# Substitutions in a minibinder against a MoaD/ThiS family protein

The target was a MoaD/ThiS family protein from Natrarchaeobius.

Target sequence: MTVEIRVFGPFRDVVGRKHVTWPVTRGMTVDDLLTELVERHPAVEHYLYDDDELVHRIAITKNKAHIGQLEGVDTVIEDGDTIRIAPPVSGGGSADYQPTEFGR

Starting binder: NLEEEIREFLIWLAYYRKARRMRAAAPPGSERSKDLAETIETYILKLQYEFEEVEKEIEKALQ

A model of the two together, with the target as the first chain:
């Protein structure tokens, strides 16, 4: 069983590619996936978490729904799903893939 | 509370509008244009969620 993870902005630099096929087990959640992503790519933690809490300034979707419309981080991942993880676009200019620094 | 949800919606609306402007400036058919299109779609889904949260807070405030 696999899912496709699509990352944007600074996550792409850390992961090294924009699309990653990821092995999943039955019952695996978005929370589990994010944990594994950080284990493989430790630098991603700064963009996903603040004080071990998932930051709200990241958009995470499963297929055609934001996870908040589902079960949040407890949303179960299924074979063939596409998970998109998108930080805010930077405020400065045309080429900036900045971390989410705008607060609020 | 209602104010917090409205603020979150407006923040993501601003990100969406900025992504639209960045894509409009990108060369048509470029990898940058395709990447921004996917970012915009992801932001639209975030906005749909945030709007639902605002609606829930409005209903709570009218009780």
């Amino acid at each position: 069983m696999t899912v496709e993870i699509r990352v944007f902005g600074p996550f792409r630099d850390v992961v090294g590619r924009k699309h990653v096929t990821w092995p999943v087990t039955r019952g695996m959640t978005v929370d589990d996936l994010l944990t594994e992503l950080v284990e493989r790519h430790p630098a991603v933690e700064h963009y996903l978490y603040d004080d071990d809490e998932l930051v709200h300034r990241i958009a995470i979707t499963k297929n055609k729904a934001h996870i908040g419309q589902l079960e949040g981080v407890d949303t179960v991942i299924e074979d063939g799903d596409t998970i998109r993880i998108a930080p805010p676009v930077s405020g400065g200019g045309s080429a900036d893939y900045q971390p989410t620094e705008f607060g609020r | 509370n209602l104010e917090e949800e409205i603020r979150e919606f407006l923040i993501w609306l601003a990100y969406y509008r900025k992504a639209r402007r960045m894509r409009a400036a990108a060369p048509p058919g470029s990898e940058r244009s395709k990447d921004l299109a996917e970012t915009i779609e992801t932001y639209i889904l975030k906005l749909q969620y945030e709007f639902e949260e605002v609606e829930k807070e409005i209903e709570k405030a009218l009780q």

All structures and binding effects described here were predicted by computation, not measured.

Step 1. Changing aspartate 35 to glutamate and tyrosine 49 to serine, both in binder helix 2, improved predicted binding. The longer Glu35 kept a salt bridge to target Arg12, lost one to target Lys18 and reached the Gly9 backbone with a hydrogen bond. Ser49 still packed against target His66 and Gln69, suggesting that a ring was unnecessary there. This variant became the parent sequence.

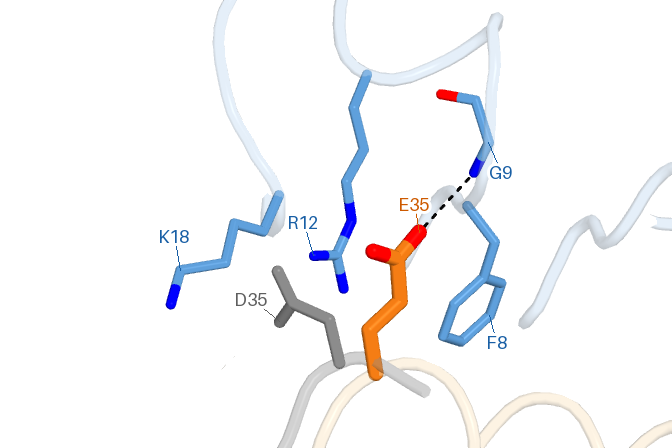
Aspartate 35 to glutamate (old side chain gray, new orange) beside target Phe8, Gly9, Arg12 and Lys18 (blue). Only one of the repeated predictions is pictured each time, with dashes for its possible hydrogen bonds; the description keeps to bonds found in a majority of the models.

Step 2. With tryptophan 12 to phenylalanine and threonine 42 to serine, the binder was predicted to fall far short of the parent sequence. Trp12, in helix 1, had rested on target Arg57, Ile58 and Ala59, and Thr42 on Ala86. The binder adopted a different pose, with Phe12 against target Gly9, Tyr97 and Pro99. Shrinking both side chains may have removed packing that held it in place.

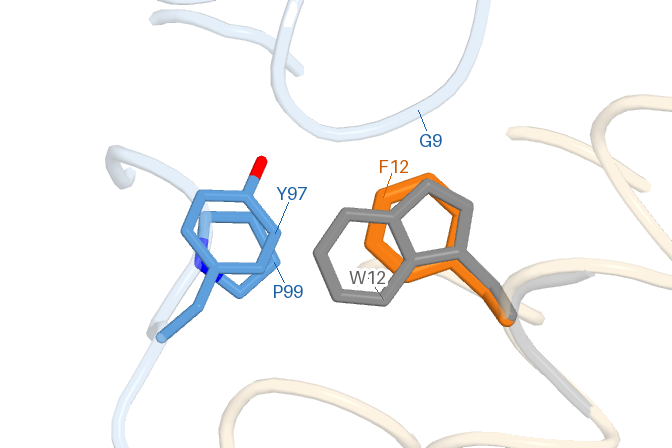
Tryptophan 12 to phenylalanine near target Gly9, Tyr97 and Pro99, with the old binder laid onto the new pose.

Step 3. The variant carrying lysine 18 to histidine and leucine 36 to isoleucine was predicted to bind far worse. Binder Lys18 had packed against target Val89, which Leu36 only grazed. No reliable pose emerged, leaving the cause unclear.

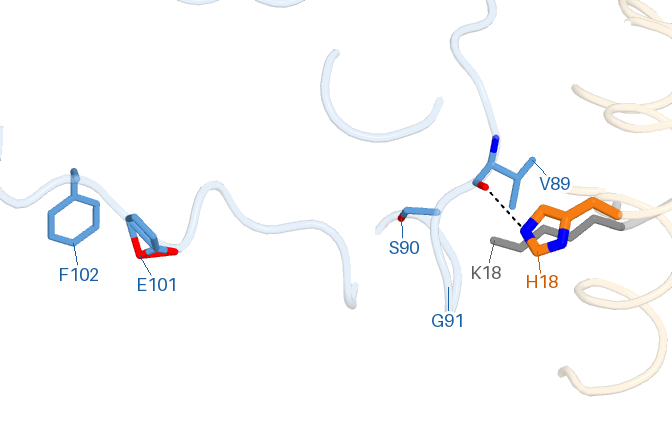
Lysine 18 to histidine near target Val89, Ser90 and Gly91.

Step 4. Tyrosine 43 to tryptophan was evaluated with glutamate 53 to leucine, and the prediction was strongly unfavorable. Tyr43 had packed against target Val89 and hydrogen-bonded to the Pro87 and Val89 backbone, whereas Glu53 merely brushed Gly68. The variant could not be placed with confidence, perhaps because tryptophan is bulkier and lacks tyrosine's hydroxyl.

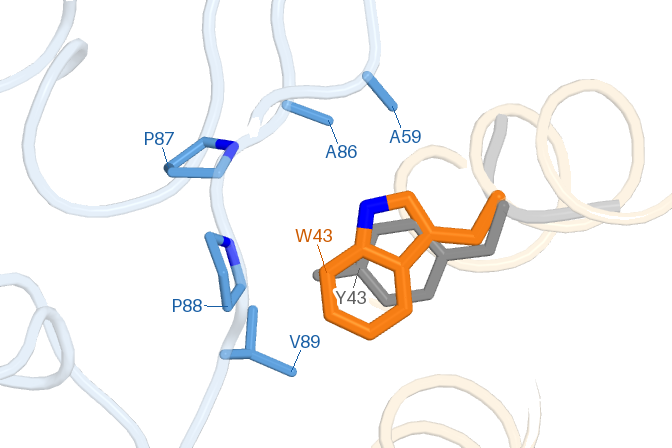
Tyrosine 43 to tryptophan beside target Pro87, Pro88 and Val89.

Step 5. Substituting alanine 19 to tryptophan and glutamate 31 to tryptophan greatly weakened predicted binding. Ala19 had sat against target Val89, and Glu31 had formed salt bridges with target Arg12 and Lys18. No dependable pose was found; a large ring may not have fitted where a methyl group had.

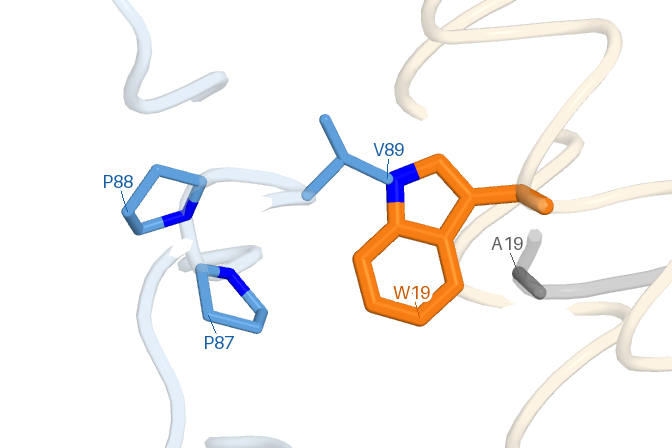
Alanine 19 to tryptophan beside target Pro87, Pro88 and Val89.

Step 6. With arginine 21 to tyrosine and glutamate 53 to proline in place, predicted binding was weaker than for the parent sequence. Neither new residue contacted the target steadily, but binder Glu52 lost its packing against target Gln69. Proline, which lacks a backbone amide hydrogen, may have disturbed that part of helix 2.

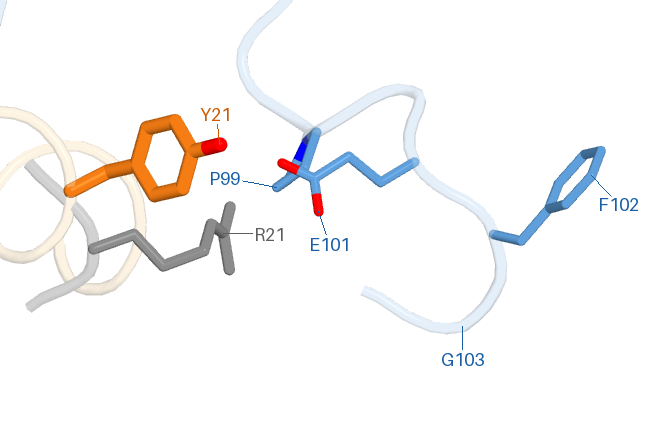
Arginine 21 to tyrosine with target Pro99, Glu101 and Phe102.

Step 7. Changing isoleucine 11 to glutamate and serine 49 to valine worsened predicted binding. Ile11 had packed along target Arg57, which Glu11 scarcely reached despite its complementary charge. Val49 added contact with target Gly68, but binder Glu52 stopped packing against Gln69. Either loss could have contributed.

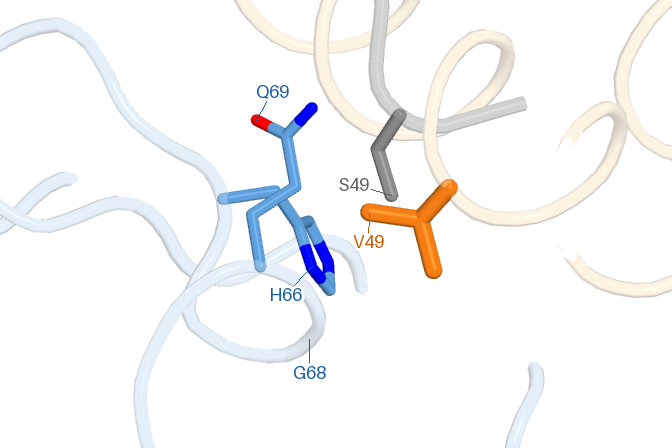
Serine 49 to valine beside target His66, Gly68 and Gln69.

Step 8. The pairing of glutamate 31 to aspartate and glutamate 52 to leucine roughly matched the parent sequence in predicted binding. The shorter Asp31 lost both salt bridges, and Leu52 packed against target Gln69 without the former hydrogen bond. These polar contacts therefore seemed dispensable, and the parent sequence was kept.

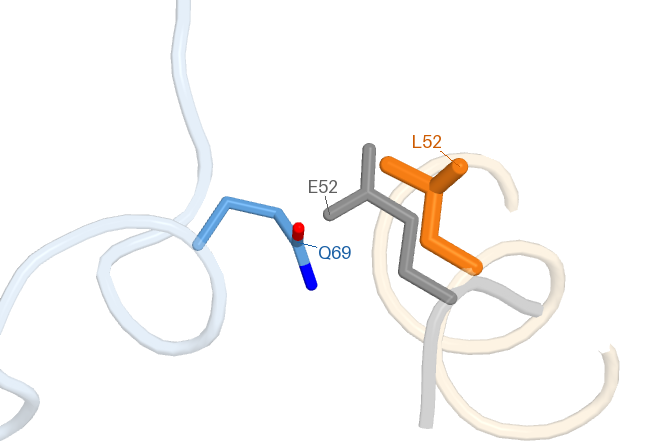
Glutamate 52 to leucine beside target Gln69.

Step 9. The variant with glutamate 8 to arginine and lysine 18 to alanine was predicted to bind about as well as the parent sequence. Position 8 traded a salt bridge with target Arg57 for packing against His56, while Ala18 hardly reached Val89. Neither original side chain appeared essential, but the pair was not adopted.

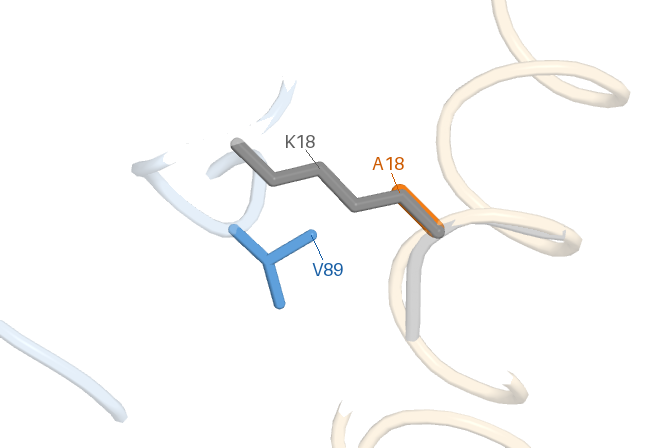
Lysine 18 to alanine near target Val89, with the old binder laid onto the new pose.

Step 10. Lysine 18 to glutamine was evaluated with threonine 42 to valine, and the prediction was favorable. Gln18 preserved the contact with target Val89. Valine resembles threonine with a methyl replacing the hydroxyl, and its packing extended from target Ala86 to Ala59 and Arg84. This largely nonpolar strand surface plausibly suited it, although its contribution was not isolated. Both substitutions entered the parent sequence.

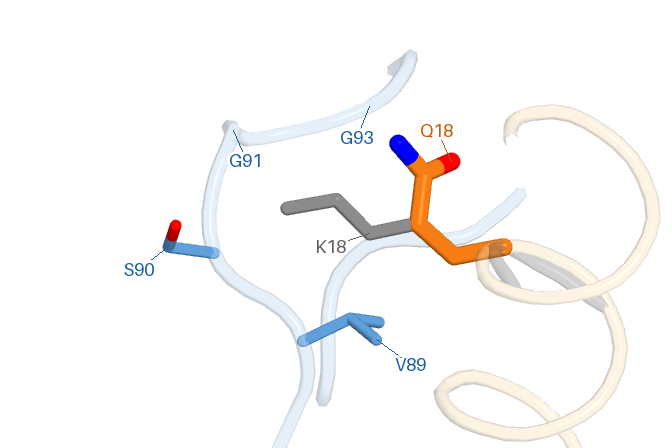
Lysine 18 to glutamine near target Val89, Ser90 and Gly91, with the old binder laid onto the new pose.

Step 11. Substituting tryptophan 12 to tyrosine and glutamate 31 to glutamine weakened predicted binding. Tyr12 hydrogen-bonded to the backbone of target Arg57 but no longer covered Ile58 or Ala59, and neutral Gln31 forfeited its salt bridges. Because step 8 had tolerated losing those bridges, the smaller ring seemed the likelier cause.

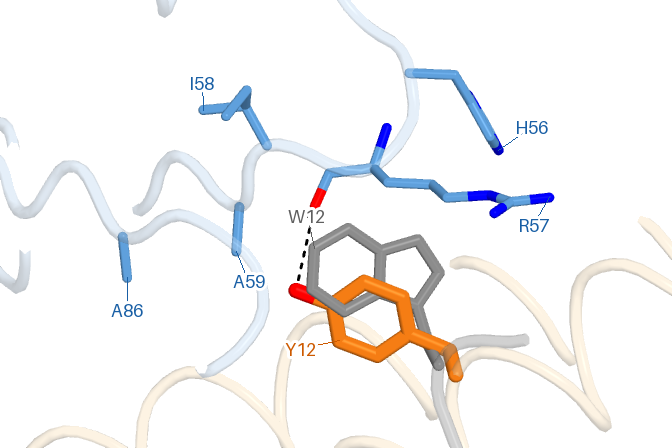
Tryptophan 12 to tyrosine beside target Arg57, Ile58 and Ala59.

Step 12. With arginine 7 to proline and arginine 17 to serine in place, predicted binding was weaker than for the parent sequence. Neither position contacted the target steadily before or after, so the contacts offered no explanation. Both new residues favor helices less than arginine does and may have destabilized helix 1.

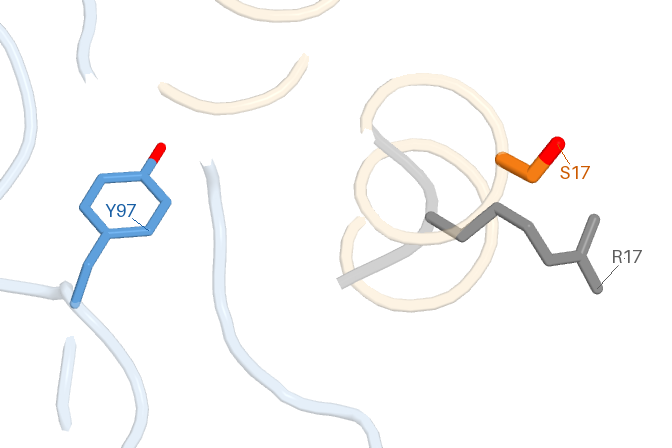
Arginine 17 to serine with target Tyr97.

Step 13. Combining tyrosine 43 to tryptophan with glutamate 53 to asparagine greatly worsened predicted binding. Trp43 packed against target Pro87 and Pro88 but lost both backbone hydrogen bonds, and binder Ala19 parted from target Val89. Asn53 made no steady contact. Together with step 4, this pointed toward a need for tyrosine, although position 53 had changed both times.

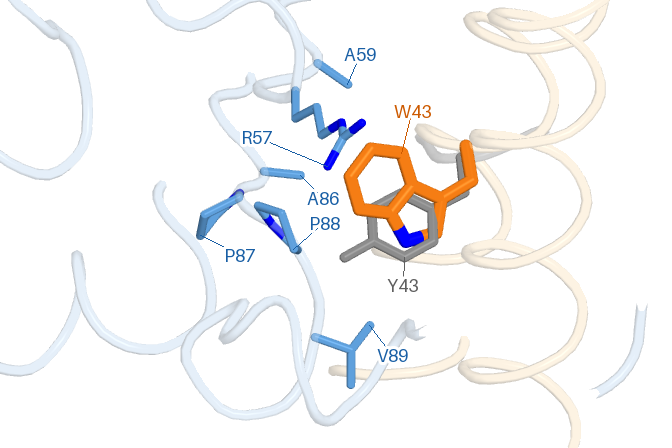
Tyrosine 43 to tryptophan beside target Pro87, Pro88 and Val89.

Step 14. With tyrosine 15 to phenylalanine and leucine 45 to isoleucine, the binder was predicted to underperform the parent sequence. Phe15 added target Arg57 to its Pro88 contact, and Ile45 added Ala65 and His66 to Thr61 and Lys64. However, binder Val42 lost target Ala59, so broader contact may have come with a poorer fit.

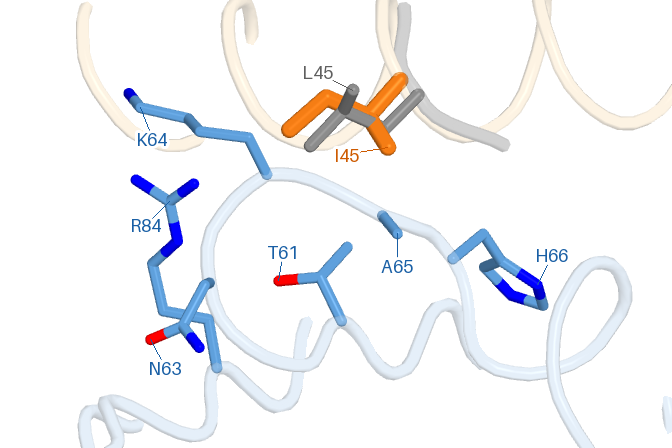
Leucine 45 to isoleucine beside target Thr61, Lys64, Ala65 and His66.

Step 15. The variant carrying tyrosine 15 to phenylalanine and leucine 36 to arginine was predicted to bind far worse. Phe15 remained against target Pro88, and Arg36 lost only a faint contact with Val89, too little to explain the drop. Leu36 had also been replaced in step 3 and may have supported the binder's own fold.

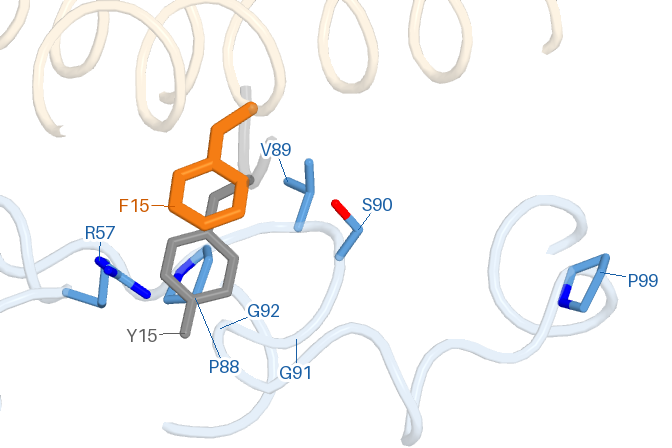
Tyrosine 15 to phenylalanine beside target Arg57, Pro88 and Val89.

Step 16. Threonine 39 to isoleucine was evaluated with glutamine 48 to lysine, and the prediction was favorable. Thr39 had only grazed target Phe8 and Val89, whereas the larger, nonpolar Ile39 packed against Phe8 and Phe102. Binder Met22 and Arg32 also gained contacts with target Glu101, the latter a salt bridge. Position 48 stayed marginal to target Gln69, making the isoleucine the more plausible contributor. Both substitutions were retained.

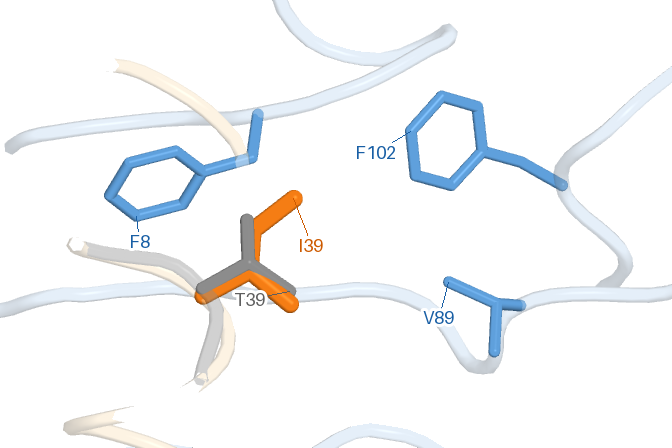
Threonine 39 to isoleucine beside target Phe8, Val89 and Phe102.

The best design combined the substitutions of steps 1, 10 and 16. It had a confidently modelled interface and was predicted to bind far better than the starting binder.

Final binder: NLEEEIREFLIWLAYYRQARRMRAAAPPGSERSKELAEIIEVYILKLKSEFEEVEKEIEKALQ

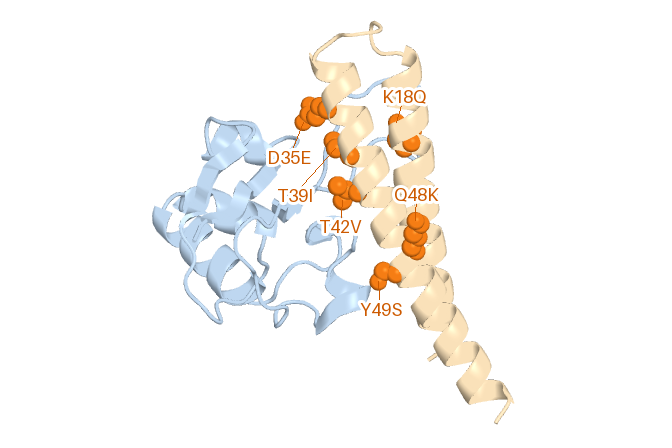
The final complex, with the target pale blue, the binder pale orange and side chains differing from the start as orange spheres.

Although substitutions were only tested in pairs, the predictions favored a nonpolar center: binder Trp12 over target Arg57 to Ala59, Val42 against Ala59 and Ala86, and Ile39 against Phe8 and Phe102. At the target's Pro87 to Val89 loop, they favored binder Tyr43 for backbone hydrogen bonds, alongside Tyr15 and a small Ala19. The best design also placed Glu35 at target Arg12, Glu38 (never varied) at Arg6 and Arg84, Leu45 at Thr61 and a small Ser49 at His66, while the salt bridges of binder positions 8 and 31 appeared optional. The predictions argued against smaller rings at binder position 12, tryptophan at 19 or 43, replacing Leu36, and proline within either helix.